A phenylalanine on a loop of the target, acylphosphatase, offered the most distinctive feature of this site: an aromatic ring against which several residues of a nanobody (VHH) packed. Every structure and outcome here was computed, so statements about binding describe the predicted quality of an interface that no experiment has checked.

Target sequence: MQLELKRDGKKMVQVKVRIYGSVQGVFFRHSARKEAERLGLTGWVRNSDDGSVEAIAEGSKDKLEEFVAWCKKGPTAAEVEKVQVEWNEADENLERFEIV

Starting nanobody: QVQLQESGGGLVQAGGSLRLSCAASGNFIIILNMGWYRQAPGKERELVAGITRRGTPIYADSVKGRFTISRDNAKNTVYLQMNSLKPEDTAVYYCAVDATNPGNPGRAFDYWGQGTQVTVSS

The predicted pose of the binder on its target:
Amino acid sequence: MQLELKRDGKKMVQVKVRIYGSVQGVFFRHSARKEAERLGLTGWVRNSDDGSVEAIAEGSKDKLEEFVAWCKKGPTAAEVEKVQVEWNEADENLERFEIV
Amino acid sequence: QVQLQESGGGLVQAGGSLRLSCAASGNFIIILNMGWYRQAPGKERELVAGITRRGTPIYADSVKGRFTISRDNAKNTVYLQMNSLKPEDTAVYYCAVDATNPGNPGRAFDYWGQGTQVTVSS
Repeated sequence: MQLELKRDGKKMVQVKVRIYGSVQGVFFRHSARKEAERLGLTGWVRNSDDGSVEAIAEGSKDKLEEFVAWCKKGPTAAEVEKVQVEWNEADENLERFEIV
Repeated sequence: QVQLQESGGGLVQAGGSLRLSCAASGNFIIILNMGWYRQAPGKERELVAGITRRGTPIYADSVKGRFTISRDNAKNTVYLQMNSLKPEDTAVYYCAVDATNPGNPGRAFDYWGQGTQVTVSS
């Protein structure tokens, strides 16, 4: 039995995403923070050494599904080719959504 | 690595204009995004305007129609034209870029200026 973690009366979950394409140098990280804040999510986003953008977000599953859908499009200047998605238990170590 | 030199801040009356400039120099392969963030006392730093290497701008909702961002890639310089300034625009404005460098050419890293004060009086 896993301990169920809640915020706003809903079960909290975590998603990890890895976003491939023309995604660095297009304000992806900043736009992701704006979207996550709009959705009430905590987590972080970063550029990775292989040119991808990686993010972890925590919150309710329905809001995280919206966040993942947004990542598949990205900001206007981005050309997203692939998004890898992994769902996990929430850690509760994440207090805001940060660019790291 | 990358050094950023801001200029153009100062004191201006509401309704006035200022033009910020920021030149990037140093050891980099390419400057990608350039932009301006601001931070007022007791508030989080926020993106005001950004511009991609290809010239695609983005703006915070609070400044759309009043501020215009541009860049000169030959000079590695970004500009922010701030018109119709309001007291709520008062903040320290920071130039920021992301850039790739020889030590890690696959990844863009963020670099920040020291900031320039903009004060808009009523």

Residues are numbered sequentially along each chain, without an antibody numbering scheme. The ring belonged to target Phe27, near the positively charged Arg29 and a polar stretch from Asn47 to Asp50. All substitutions were in the nanobody, and each mutant was built on and compared with the baseline, the best design up to that point.

## Mutant 1: Gly50Arg and Ile58Thr

In CDR2, Gly50 grazed target Phe27 and Ile58 packed against it. Predicted binding was far weaker with the substitutions, and no reliable pose emerged. Arginine may have crowded the ring while threonine offered it less nonpolar surface, but the two effects could not be separated.

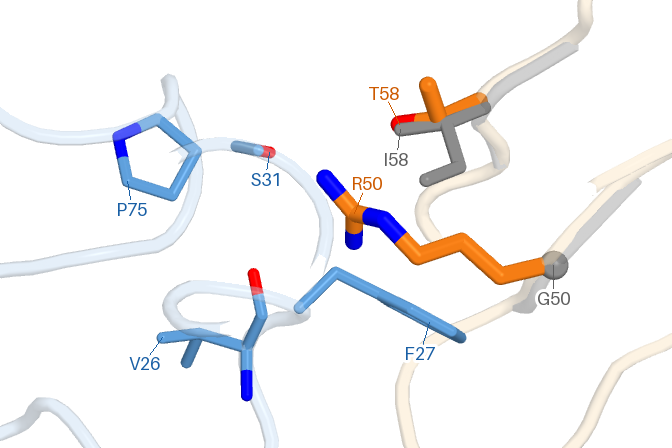
Gly50Arg and Ile58Thr laid onto the baseline pose near target Val26, Phe27 and Ser31, with old side chains gray, new ones orange and target residues blue. Here and below, any dashes link polar atoms that lie close in one sampled model; the discussion ignores those that don't recur across predictions.

## Mutant 2: Thr56Ile and Gly106Asn

Thr56 in CDR2 just reached target Ala77, while Gly106 in CDR3 formed a backbone-to-backbone hydrogen bond with target Gly51. The calculation favored this pair, which became the baseline. Ile56 packed on Ala77, and Asn106 gave up the hydrogen bond for light contact with target Gln24 and Ser48 through Gly51. Better nonpolar packing at 56 was a plausible explanation, though neither substitution was tested alone.

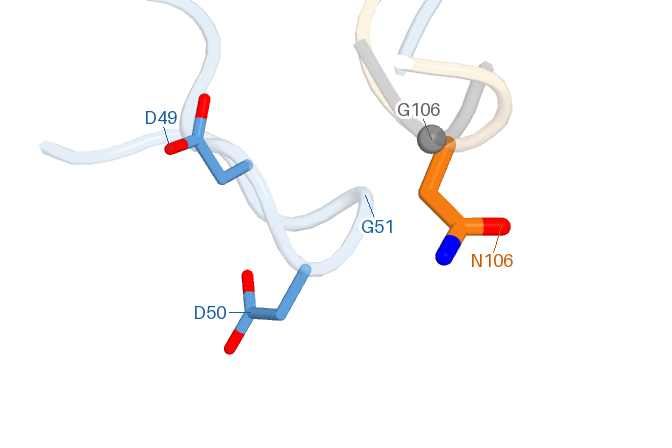
Gly106Asn beside target Asp49, Asp50 and Gly51.

## Mutant 3: Arg107Val and Asp110Asn

Arg107 in CDR3 lay along target Asn47, Ser48 and Asp49, hydrogen bonding to the Asn47 backbone and forming a salt bridge with Asp49. Nearby, the nanobody's Asp110 paired with target Arg29. The mutant was strongly disfavored by the calculation and could not be placed with confidence. Both replacements were neutral, so lost charge pairing on either side may have been responsible.

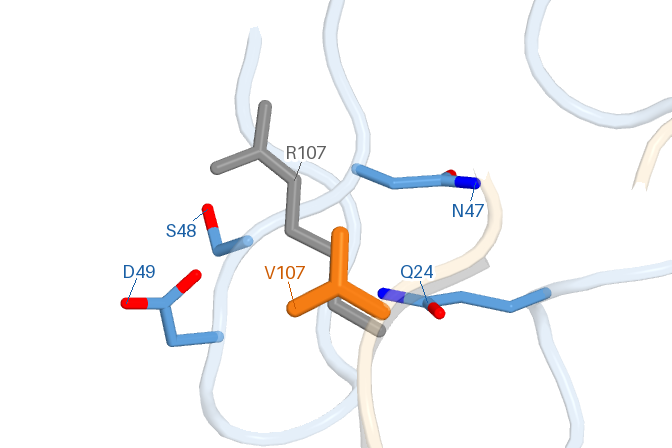
Arg107Val with target Gln24, Asn47, Ser48 and Asp49.

## Mutant 4: Ile58Glu and Asn104Gly

Ile58 rested on target Phe27, and Asn104 in CDR3 hydrogen bonded to target Asp49. These substitutions were predicted to impair binding severely, leaving the pose uncertain. A carboxylate is a poor partner for an aromatic face, and glycine removes a hydrogen-bonding side chain while loosening the loop. Either could have contributed.

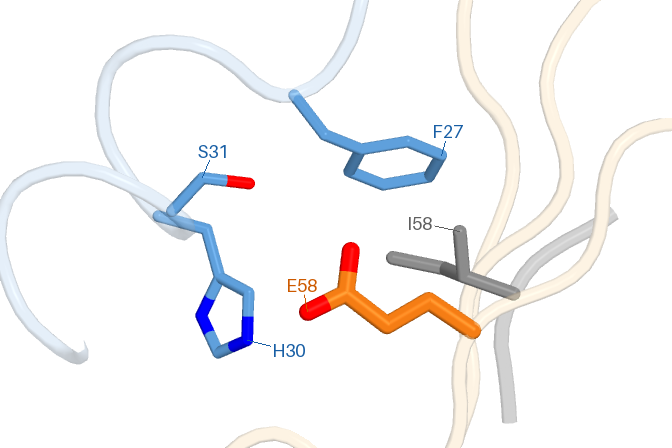
Ile58Glu near target Phe27, His30 and Ser31.

## Mutant 5: Ala108Thr

Ala108 in CDR3 used its backbone to hydrogen bond with target Gln24 and Asn47. With threonine there, predicted binding was much weaker and no dependable pose was found. Backbone hydrogen bonds require a close approach, so a larger side chain probably held the loop away from its partners.

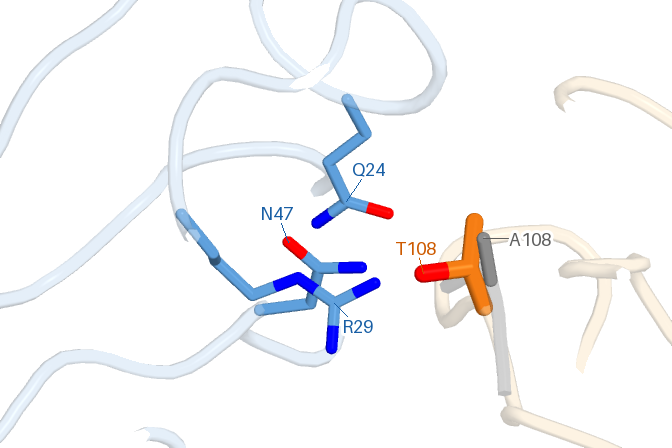
Ala108Thr laid onto the baseline pose beside target Gln24, Arg29 and Asn47.

## Mutant 6: Ile58Lys and Asn106Leu

Ile58 packed on target Phe27, whereas Asn106 only brushed target Gln24 and the stretch around Asp49. The calculation heavily disfavored the combination and settled on no trustworthy pose. Lysine may have matched the ring less well than compact, nonpolar isoleucine, and leucine brought an oily group to a polar surface. Their separate costs remained unknown.

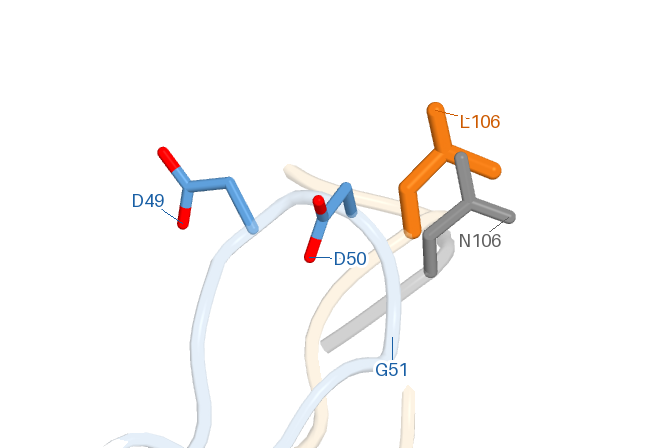
Asn106Leu laid onto the baseline pose near target Asp49, Asp50 and Gly51.

## Mutant 7: Asn106Gly and Arg107Lys

This mutant returned the lightly contacting Asn106 to glycine and replaced Arg107, the partner of target Asn47, Ser48 and Asp49, with another positive residue. Predicted binding became far weaker, with no convincing pose. Since the starting design had accommodated Gly106, suspicion fell on Lys107, although it was not isolated. Lysine keeps the charge but lacks arginine's flat guanidinium group, which can pack and donate hydrogen bonds in several directions.

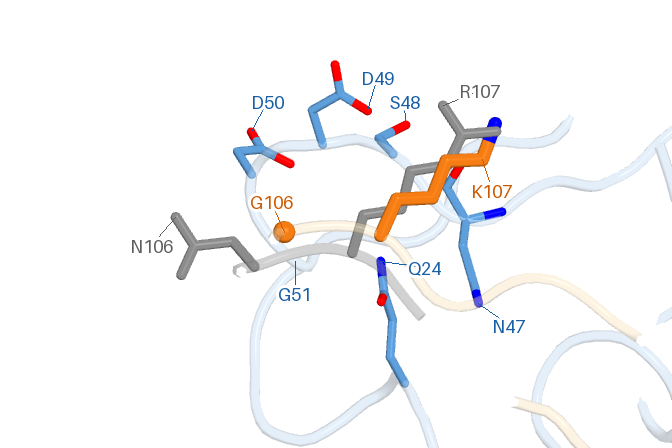
Arg107Lys and Asn106Gly with target Gln24 and Asn47 through Gly51.

## Mutant 8: Gly103Asp

Gly103 in CDR3 had no persistent contact with the target. Predicted binding was essentially unchanged by aspartate, and the baseline kept its glycine. Asp103 also stayed clear of the target, which probably explained why the added charge mattered so little.

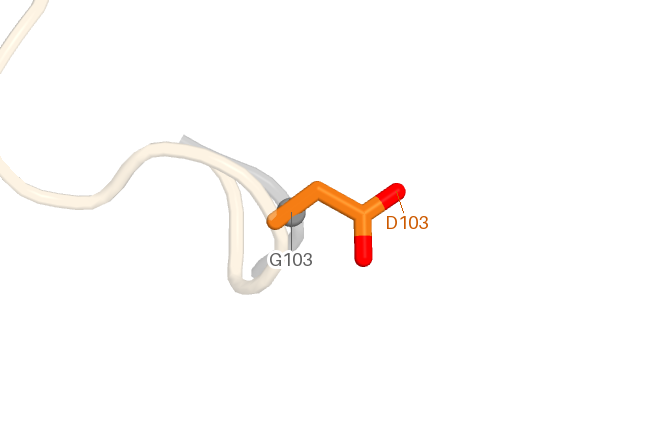
Gly103Asp, with no target residue close enough to be drawn.

## Mutant 9: Ala108Val

Valine replaced the alanine whose backbone bonded to target Gln24 and Asn47. It was predicted to impair binding greatly, and the complex had no reliable pose. Valine resembles threonine in shape but has no hydroxyl, so their shared outcome suggested a problem of bulk or branching more than polarity.

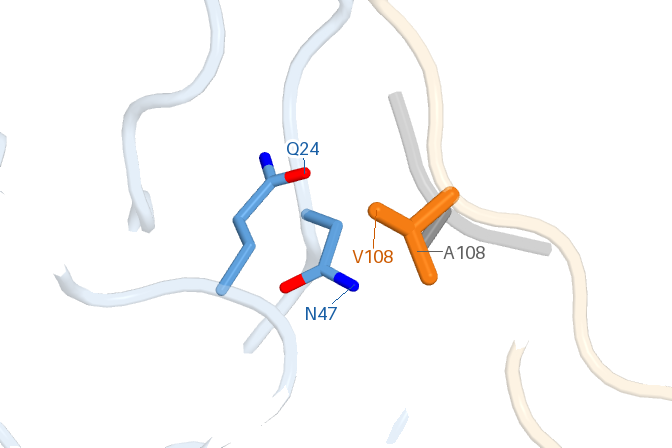
Ala108Val beside target Gln24 and Asn47.

## Mutant 10: Asn106Leu and Ala108Ser

Asn106 skimmed the target around Asp49, and Ala108 made backbone hydrogen bonds to target Gln24 and Asn47. The pair was strongly disfavored, and the calculation left the nanobody's placement unresolved. Even serine's small hydroxyl might have been too much at 108. However, Leu106 had also appeared in the disfavored sixth mutant, so serine could not be judged on its own.

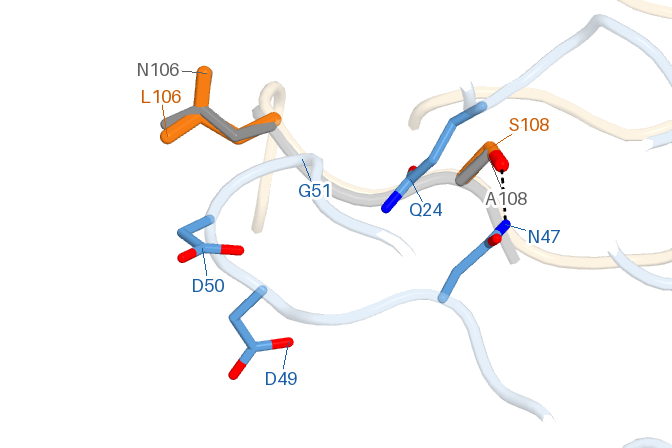
Asn106Leu and Ala108Ser near target Gln24, Asn47 and Asp49 through Gly51.

## Mutant 11: Asn104Lys and Ala108Leu

Both original residues hydrogen bonded to the target, Asn104 to Asp49 and Ala108 to Gln24 and Asn47. Much weaker binding was predicted for the mutant, which lacked a credible pose. Lysine could in principle have paired with Asp49, but any benefit was hidden. Crowding by Leu108 would fit the earlier results at that position, without clearing Lys104.

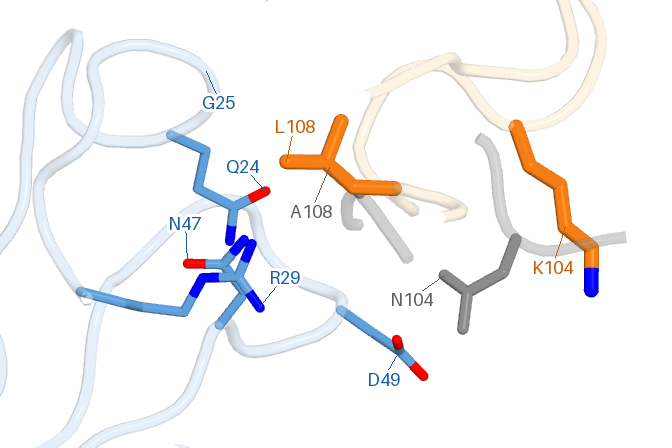
Ala108Leu and Asn104Lys with target Gln24, Arg29, Asn47 and Asp49.

## Mutant 12: Asn33Met and Asp98Lys

Asn33 in CDR1 packed against target Gly25 and Phe27, and Asp98 in CDR3 formed a salt bridge with target Arg29. The calculation disfavored these substitutions by a wide margin and gave no firm pose. Lys98 probably turned attraction to Arg29 into repulsion, though the longer Met33 might also have fitted poorly.

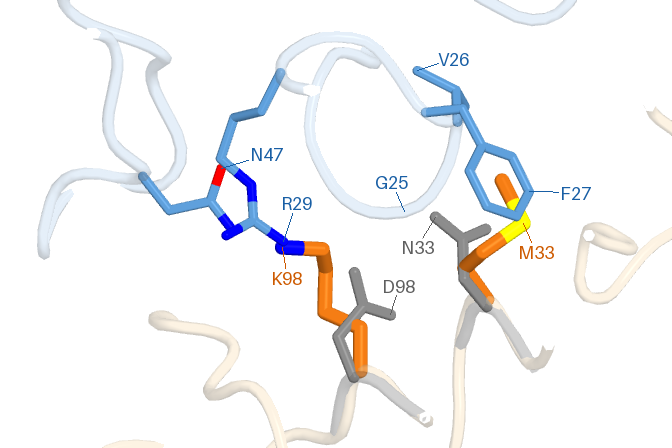
Asn33Met and Asp98Lys laid onto the baseline pose near target Gly25, Phe27, Arg29 and Asn47.

## Mutant 13: Pro57Thr and Phe109Tyr

Neither Pro57 in CDR2 nor Phe109 in CDR3 touched the target consistently. Predicted binding was stronger with the substitutions, and both entered the baseline. Thr57 remained out of contact, while Tyr109 just reached target Asp49. So light a contact hardly explained the gain; the tyrosine hydroxyl or a freer CDR2 backbone might have helped.

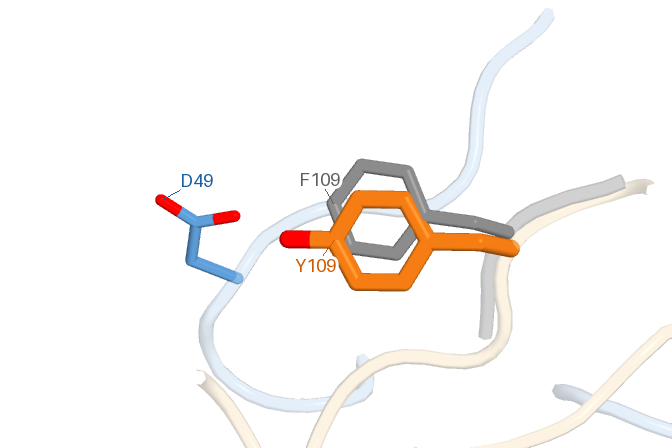
Phe109Tyr beside target Asp49.

## Mutant 14: Thr52Lys

Thr52 in CDR2 packed against target Phe27. Lysine here was predicted to impair binding sharply, and no pose could be trusted. A long, charged side chain probably could not fit where the short threonine had met the ring.

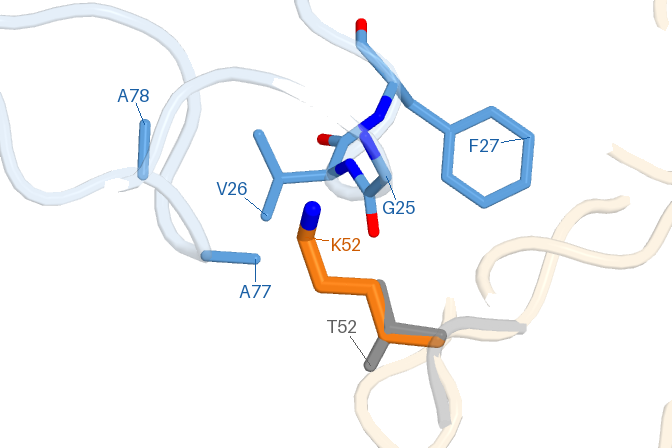
Thr52Lys laid onto the baseline pose near target Gly25, Val26, Phe27 and Ala77.

## Mutant 15: Asp98Glu

Asp98, the salt-bridge partner of target Arg29, was lengthened by one methylene group. The calculation favored glutamate, and it was carried forward. Glu98 kept the salt bridge, packed on target Gly25, and hydrogen bonded to both the Gly25 backbone and target Asn47. The nanobody's Asn104 also shifted its hydrogen bond to the backbone of target Asp49. The extra reach apparently let the same charge satisfy more partners.

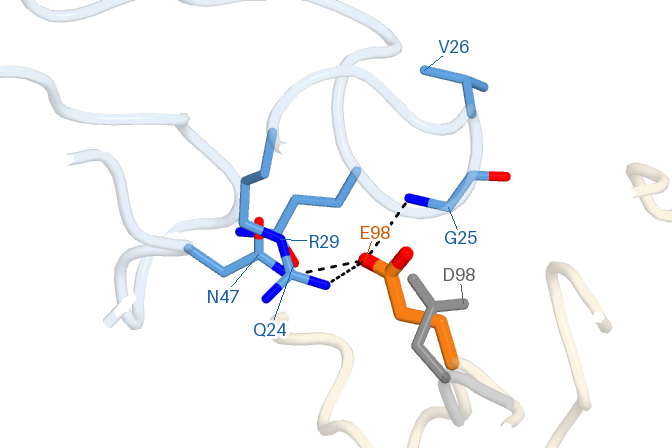
Asp98Glu with target Gln24, Gly25, Val26, Arg29 and Asn47.

## Mutant 16: Leu32Phe and Asp110Ala

Leu32 in CDR1 packed on target Gly25, and Asp110 paired with target Arg29. Together the substitutions made predicted binding far weaker and the pose unreliable. Alanine could not form the salt bridge, and phenylalanine may have been too bulky against the target's loop. As in the third mutant, the loss of Asp110 was not isolated.

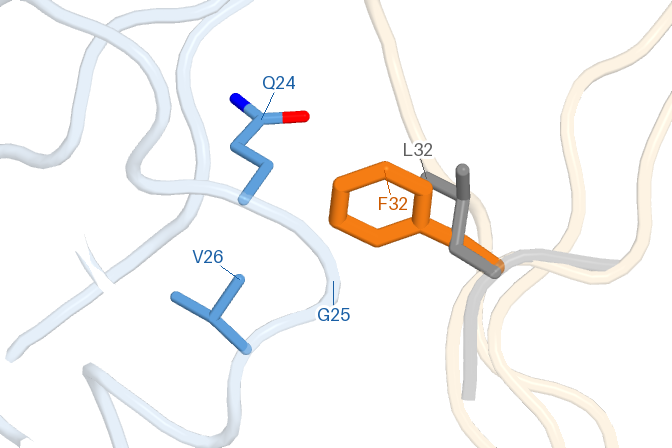
Leu32Phe laid onto the baseline pose beside target Gln24, Gly25 and Val26.

## Mutant 17: Ile56Val and Glu98Ile

Ile56 packed on target Ala77, while Glu98 engaged target Gly25, Arg29 and Asn47. This mutant was strongly disfavored by the calculation, and the baseline stood. Val56 still packed on Ala77, but Ile98 only grazed Gly25 and Arg29. The missing salt bridge and hydrogen bonds made position 98 the likelier cause, although the two substitutions were not separated.

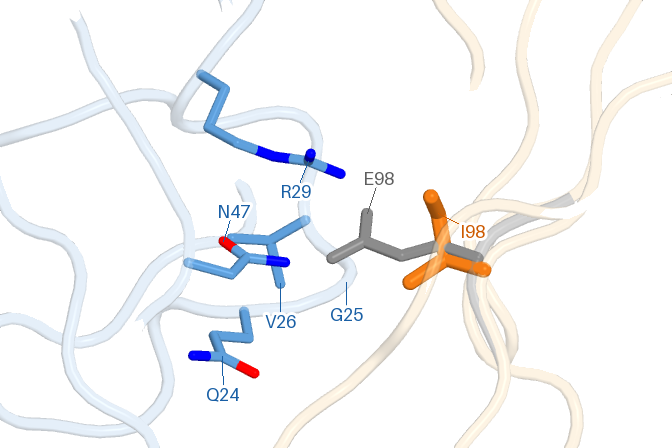
Glu98Ile with target Gln24, Gly25, Val26, Arg29 and Asn47.

## The resulting design

The best design was mutant 15, which carried Thr56Ile, Pro57Thr, Asp98Glu, Gly106Asn and Phe109Tyr. Its interface was modelled with confidence, and its predicted binding was far stronger than that of the starting nanobody.

Final nanobody: QVQLQESGGGLVQAGGSLRLSCAASGNFIIILNMGWYRQAPGKERELVAGITRRGITIYADSVKGRFTISRDNAKNTVYLQMNSLKPEDTAVYYCAVEATNPGNPNRAYDYWGQGTQVTVSS

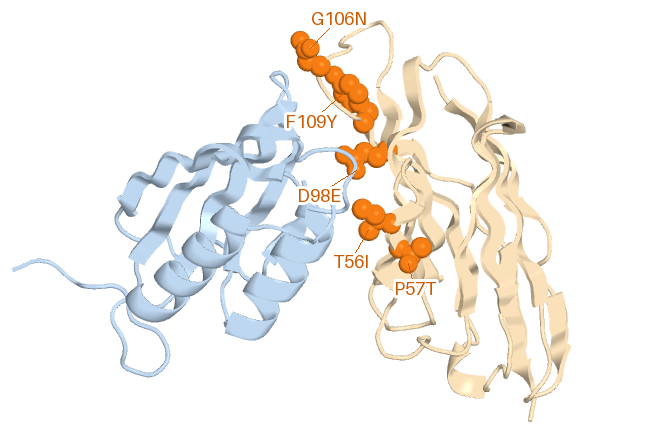
The whole final complex, with the target pale blue, the nanobody pale orange and the side chains that differ from the start as orange spheres.

## What the predictions favored

Around target Phe27, the predictions favored uncharged packing from the nanobody's Asn33, Leu47, Thr52 and Ile58, flanked by Leu32 on target Gly25 and Ile56 on target Ala77. Target Arg29 was best served by acidic partners: Asp110 and, most clearly, Glu98, which was long enough to reach target Gly25 and Asn47 too. Framework Glu44 paired with target Arg33 and Arg96, but was never varied.

Along target Asn47 to Asp49, the preferred CDR3 had arginine at 107 for packing and a salt bridge, asparagine at 104 for a hydrogen bond, and a small alanine at 108, whose backbone met target Gln24 and Asn47.

The clearest things to avoid were branched side chains at 108 and lysine at 52, both disfavored as single substitutions. Paired substitutions also argued, less firmly, against polar or charged residues at 58, replacing Arg107 even with lysine, and removing either negative charge facing target Arg29.